# Tuning a nanobody against a Bacteroidota HMA domain-containing protein

Target, an HMA domain-containing protein from Bacteroidota (possibly a single domain of it): MIEVFRTNIDTVKEAAVMAGKLAEKLPGSRINFDLEDCDRVLRVEAAFVCPEEVRGLLLASGYHCERLD

Starting nanobody (VHH): EVQLLESGGGLVQPGGSLRLSCAASGRTISEFNMGWFRQAPGKGREFVATISALVDFPYYGDSVKGRFTISRDNSKNTAYLQMNSLRAEDTAVYYCAALKNPLVVTMGDDDYDYWGQGTQVTVSS

The two are predicted to dock like this:
Amino acid sequence: MIEVFRTNIDTVKEAAVMAGKLAEKLPGSRINFDLEDCDRVLRVEAAFVCPEEVRGLLLASGYHCERLD
Amino acid sequence: EVQLLESGGGLVQPGGSLRLSCAASGRTISEFNMGWFRQAPGKGREFVATISALVDFPYYGDSVKGRFTISRDNSKNTAYLQMNSLRAEDTAVYYCAALKNPLVVTMGDDDYDYWGQGTQVTVSS
């Protein structure tokens, strides 16, 4: 299962920190940021993904998160 | 290309400690998320720990959290795994791995691009 999100994360360093936080809270997931995409895309791959949990984790760090599709 | 060489494995009693080293050559480890995996006989490869390329942000598998510490020393181009409070179930071949895309964080071995040959750790009374 892959969930895809638009974000406002602009820098590689911010993405690396946020990817670490997501991986810690969502064990067994694969976290991928694509910052060259105009939507600053976050992809979360796991057996199960709760989009509201992902959104909450980004909002807690001060980032926007909008599910795509 | 990067080549990874593990060292520091051996025989240790339960409760003991070992420090594994993963020396890299060809490229700098600051370009990679570095990881440690282990494989016991007859089992699949298990995630142990990873450390982010850009921010030195470590993550651990549940079975080793609190006992193992991953680190890196970019000046020596070497990653480390400090293993404390070792148990019989920690017996395995330990592999160092490197993932070249620092924007990918994963515990899955399929995503890692470069691998060492492994070093044996045996915990036995």

The site combines a target helix, roughly V12 to E24, with a strand running from R30 to F33 and the neighboring loops. The nanobody meets the helix with CDR2, while CDR3 lies along the strand and reaches across to the helix. Numbering is sequential along each chain, with no antibody scheme applied.

All structures and binding effects here are computed, and none has been tested at the bench. Each step mutates the working design, meaning the best one so far, and is compared with it.

## Step 1: V104A

With V104A, the nanobody is predicted to bind much less strongly. Its V104, in CDR3, rests against target R30 and N32, and the alanine variant yields no reliable pose. A lone methyl is probably too small to cover that stretch of strand.

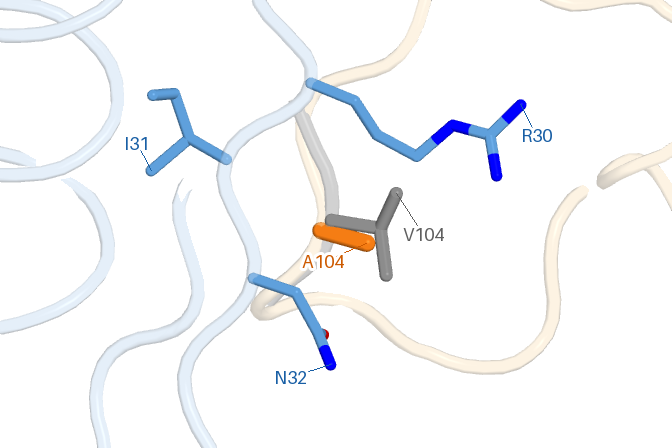
V104A beside target R30, I31 and N32, with the old side chain gray, the new one orange and target residues blue. The close-ups each come from a single predicted structure, whose polar contacts are dashed; some don't hold up in repeat predictions, and the text doesn't count them.

## Step 2: F57M + D111L

Consider F57M + D111L: predicted affinity falls. Binder F57 lies on helix residues G20 and K21, while D111 forms a salt bridge with target R30. The variant cannot be placed confidently, and losing either the flat ring or the negative charge could be responsible.

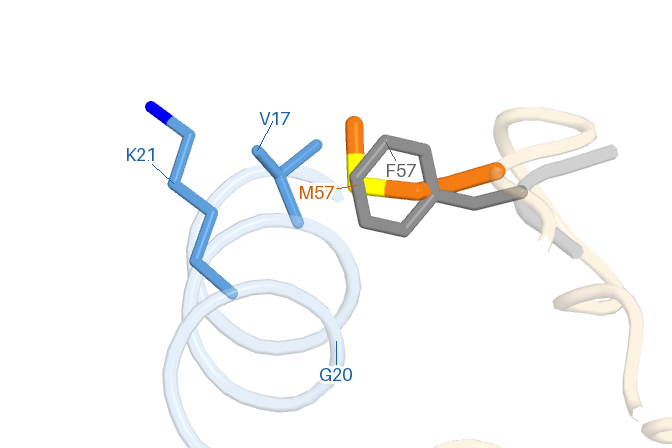
F57M with target V17, G20 and K21.

## Step 3: L54D + T106L

Next is L54D + T106L, modeled as a far looser binder with no dependable pose. Binder L54 covers target V12 and A16, and T106 leans on R30. Putting a carboxylate on that nonpolar helix patch looks costly, though the bulkier residue at 106 may contribute.

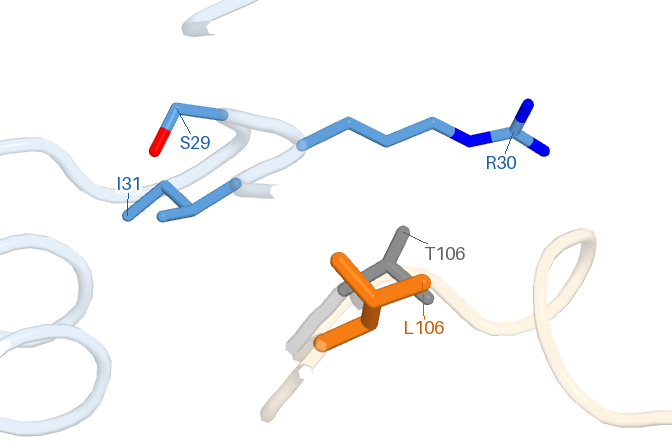
T106L near target S29, R30 and I31.

## Step 4: S52A + Y59P + T106S

Given S52A + Y59P + T106S, the nanobody is expected to bind about as strongly. Binder 52 loses a faint touch on target A16, 59 leaves G20, and 106 now only grazes S29 and R30. These contacts seem to matter little at this stage. The starting sequence remains the working design.

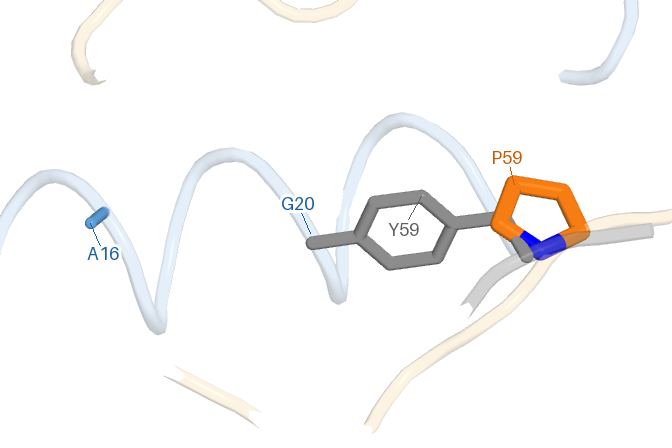
Y59P with target A16 and G20.

## Step 5: V55M + L103I + M107W

Take V55M + L103I + M107W: computed affinity drops sharply. Binder V55 sits on target K13 and V17, and M107 skims A23, G28 and S29. L103 nestles among V12, F33 and L35 and hydrogen-bonds to F33, backbone to backbone. Isoleucine branches closer to the backbone and might upset this fit, but with three mutations and no trustworthy pose, the cause stays open.

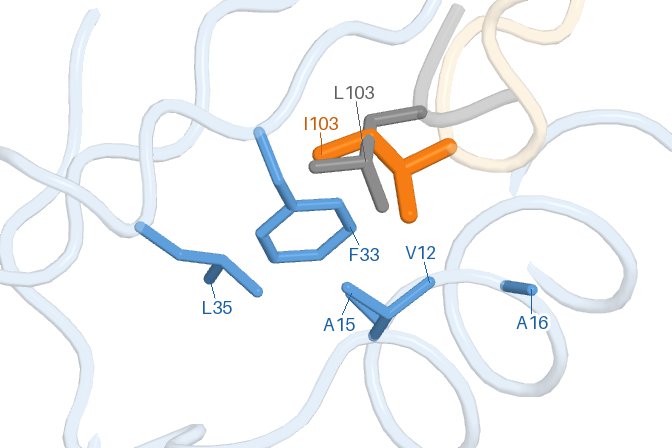
L103I among target V12, A15, A16, F33 and L35.

## Step 6: L103W + V105L

The pair L103W + V105L gives a far looser predicted binder, with no convincing pose. Binder V105 contacts target A19 and A23 and pairs its backbone with I31, much as L103 does with F33. Enlarging either side chain could push CDR3 off the strand.

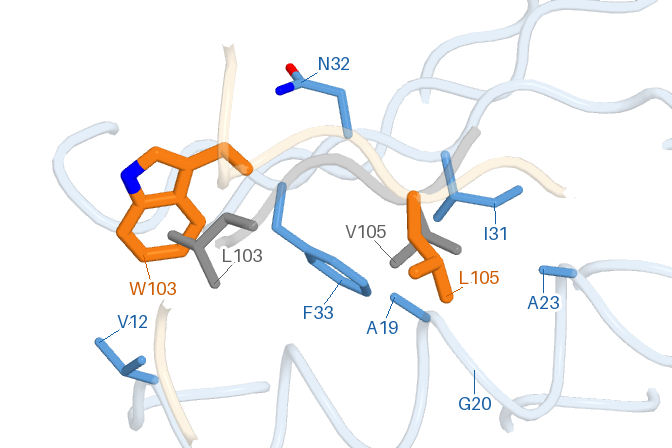
L103W + V105L with target V12, A19, A23, I31 and F33.

## Step 7: F32Y + V105L + M107T

With F32Y + V105L + M107T, the nanobody should bind more strongly, according to the prediction. Binder L105 keeps the contacts with target A19 and A23 and the backbone bond to I31. Y32 has no stable target contact, and T107 just brushes G28. Elsewhere, binder V55 gains A16 and P102 gains V12, while T106 leaves R30.

Leucine may fill the space beside the alanines better, although its effect is not isolated. Its fit here makes L103W the likelier problem in step 6. All three mutations enter the working design.

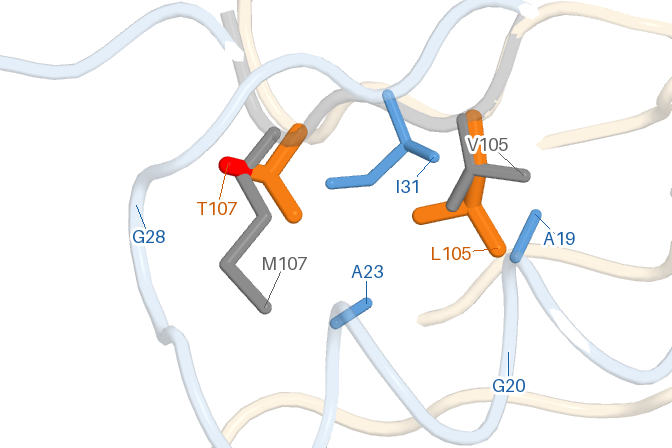
V105L + M107T near target A19, G20, A23, G28 and I31.

## Step 8: V104I

Consider V104I: modeled affinity rises. In the working design, binder V104 contacts only target N32, whereas isoleucine reaches R30 too. The extra carbon plausibly lets it lie against the aliphatic stem of the arginine. I104 is kept.

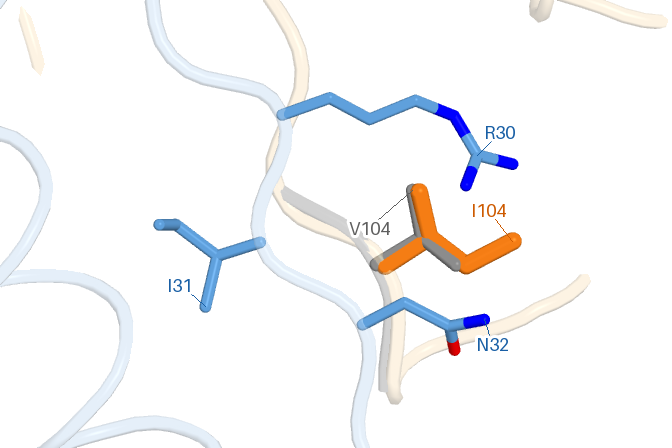
V104I against target R30, I31 and N32.

## Step 9: S52A + F57R

Now comes S52A + F57R, predicted to be a looser binder. Binder F57 currently covers target G20 and E24. Arginine keeps G20 and makes a salt bridge to E24, while A52 loses the slight contact with A16. Since S52A was part of a neutral combination earlier, F57R is the stronger suspect. An exposed ion pair may not replace a ring lying over glycine.

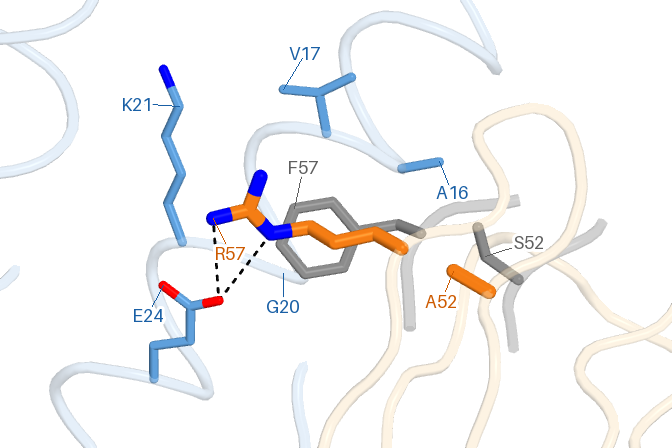
F57R + S52A with target A16, V17, G20, K21 and E24.

## Step 10: Y59F + P102V

Given Y59F + P102V, the nanobody is expected to bind less strongly. Binder Y59 by now hydrogen-bonds to the backbone of target A23. Phenylalanine still contacts A23 and E24 but lacks the hydroxyl and loses that bond. V102 also makes less contact with target V12 than proline does, so either loss could count.

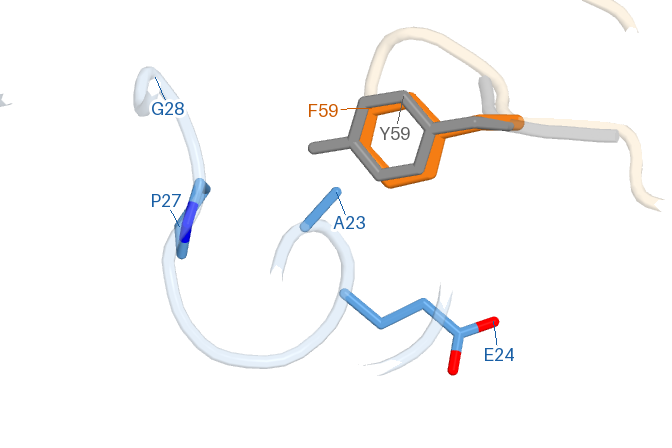
Y59F near target A23, E24, P27 and G28.

## Step 11: S52T + I104L

Take S52T + I104L: predicted affinity rises substantially. Binder T52 makes no lasting contact, where serine grazed target A16. L104 covers R30 and N32 as isoleucine did, and neighboring L103 gains a backbone hydrogen bond to N32. Leucine may let CDR3 settle better against the strand, though S52T could also help. Both are carried forward.

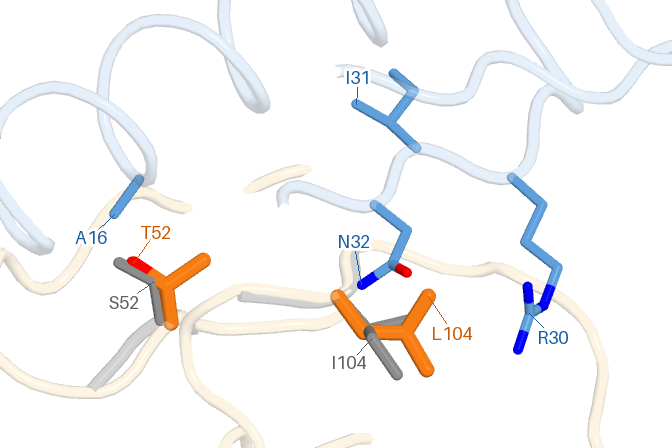
I104L + S52T with target A16, R30, I31 and N32.

## Step 12: L104W

L104W on its own produces a far looser binder in the prediction. Tryptophan keeps target N32 but loses R30. Binder L103 loses its bond to N32, P102 leaves V12, and D111 no longer packs against R30. New contacts from L103 to A15 and A16, and from T106 to R30, evidently do not compensate. The indole seems too bulky to leave the loop in place.

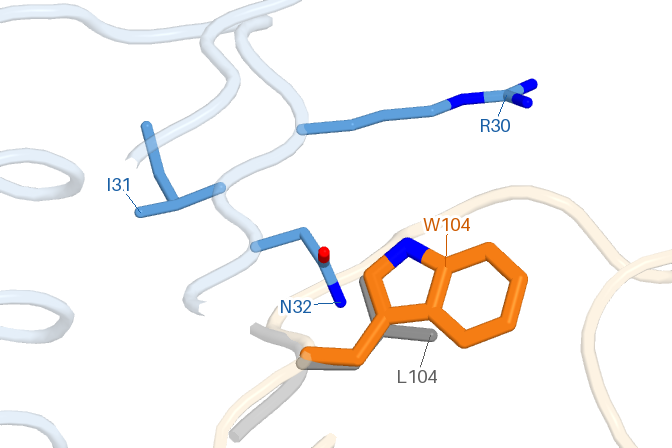
L104W beside target R30, I31 and N32.

## Step 13: L54I + P102L

With L54I + P102L, the nanobody is predicted to bind more strongly. Binder L54 currently touches only target V12, while isoleucine spans V12, K13 and A16. Meanwhile, position 102 lets go of V12, and V55 gives up K13 and V17. Better helix coverage at 54 is plausible, but with these losses the contacts do not fully explain the gain. Both join the working design.

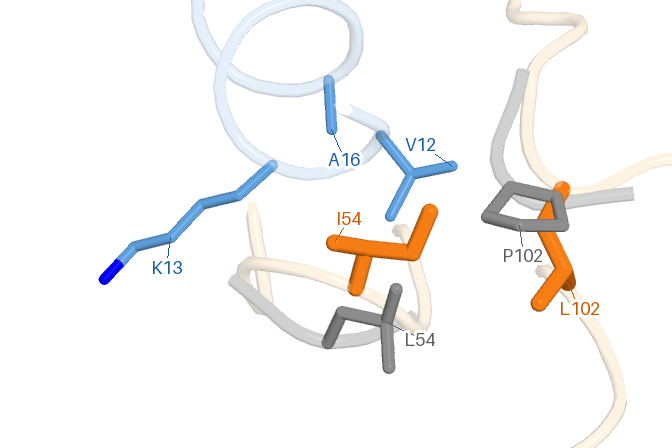
L54I + P102L near target V12, K13 and A16.

## Step 14: I54A + L103D

Consider I54A + L103D: computed affinity falls steeply, and no pose is credible. Alanine shrinks the binder's cover over target V12, K13 and A16. Aspartate brings a charge to the hydrophobic cluster of V12, F33 and L35. Either could undermine the interface.

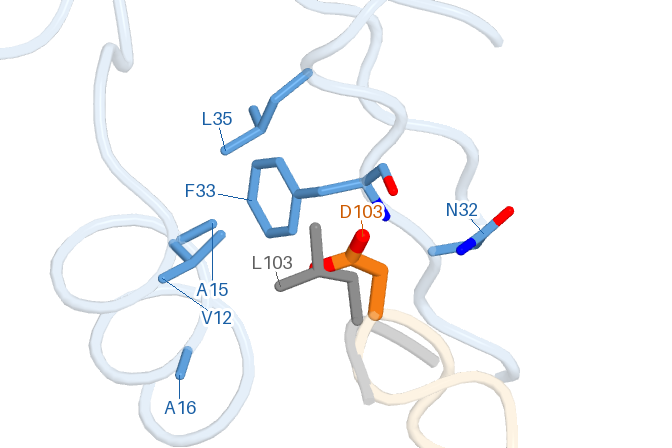
L103D, laid onto the earlier design's pose, among target V12, A15, A16, N32, F33 and L35.

## Step 15: F57T + Y59K + L104I

The combination F57T + Y59K + L104I is modeled as a far looser binder. Binder 57 loses target G20 and E24. K59 keeps A23 but drops the bond that Y59 now makes to the G28 backbone, and V55 leaves A16. I104 still contacts R30 and N32. The visible losses are in CDR2, but undoing the leucine from step 11 may cost something too.

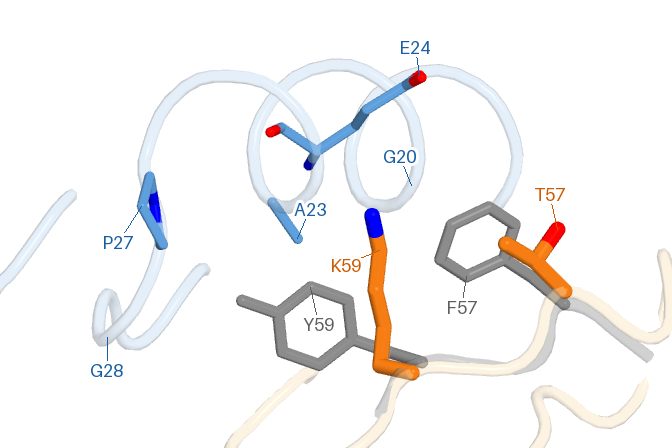
Y59K + F57T with target G20, A23, E24, P27 and G28.

## Step 16: F57Y + Y59R + T107Y

Given F57Y + Y59R + T107Y, the nanobody is expected to bind much less strongly. Binder Y57 keeps target G20 but loses E24. R59 trades the G28 bond for bonds to S29 and the L26 and S29 backbones, while Y107 packs against G28 and bonds to its backbone.

Binder L103 gains A15 and T106 gains R30, but L105 leaves A23 and D111 stops packing against R30. The added polar contacts may come at the price of shifting CDR3.

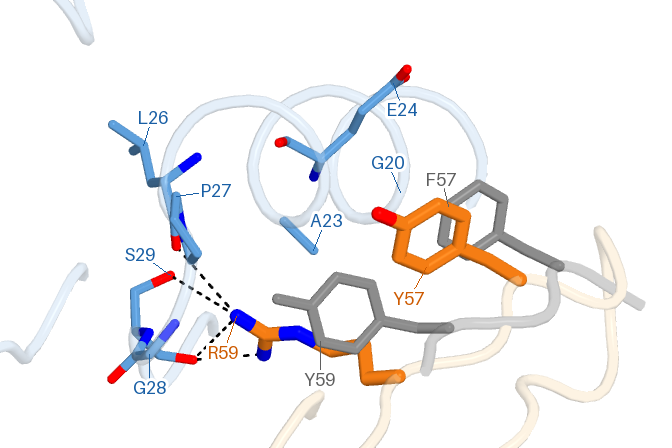
Y59R + F57Y near target G20, A23, E24, L26, G28 and S29.

## The final design

The best design comes from step 13 and carries F32Y + S52T + L54I + P102L + V104L + V105L + M107T. Its interface is modeled with confidence, and it is predicted to bind far more strongly than the starting nanobody.

Final sequence: EVQLLESGGGLVQPGGSLRLSCAASGRTISEYNMGWFRQAPGKGREFVATITAIVDFPYYGDSVKGRFTISRDNSKNTAYLQMNSLRAEDTAVYYCAALKNLLLLTTGDDDYDYWGQGTQVTVSS

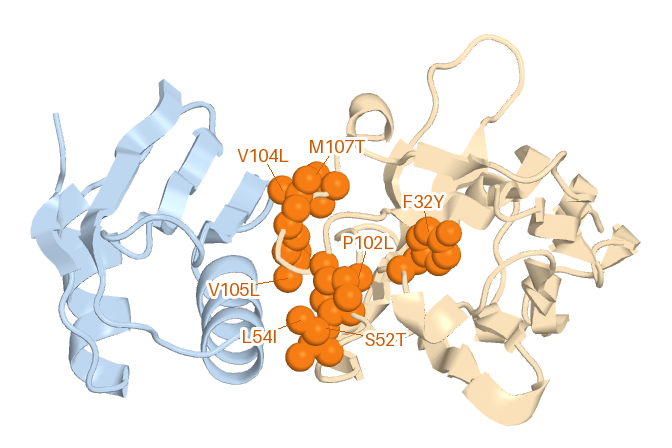
The final complex, with the target pale blue, the binder pale orange and side chains that differ from the start as orange spheres.

## What this target wants

The predictions favor three leucines at binder 103 to 105, held along the target strand by backbone hydrogen bonds. L103 fits among V12, F33 and L35, L104 covers R30 and N32, and L105 meets A19 and A23. Beside them, the acidic D111 pairs with target R30.

In CDR2, they favor branched hydrophobic residues at 54 and 55 over the V12 to A16 patch, phenylalanine at 57 over G20 and E24, and tyrosine at 59, where its hydroxyl can reach the target backbone.

The clearest things to avoid are very small or very bulky residues at 104, where alanine and tryptophan each lower predicted affinity sharply on their own. Charges at 54 or 103, other replacements of L103, and replacements of F57 also look unfavorable, though these appear only in combinations. Extra salt bridges and hydrogen bonds seem a poor trade when they disturb the existing packing.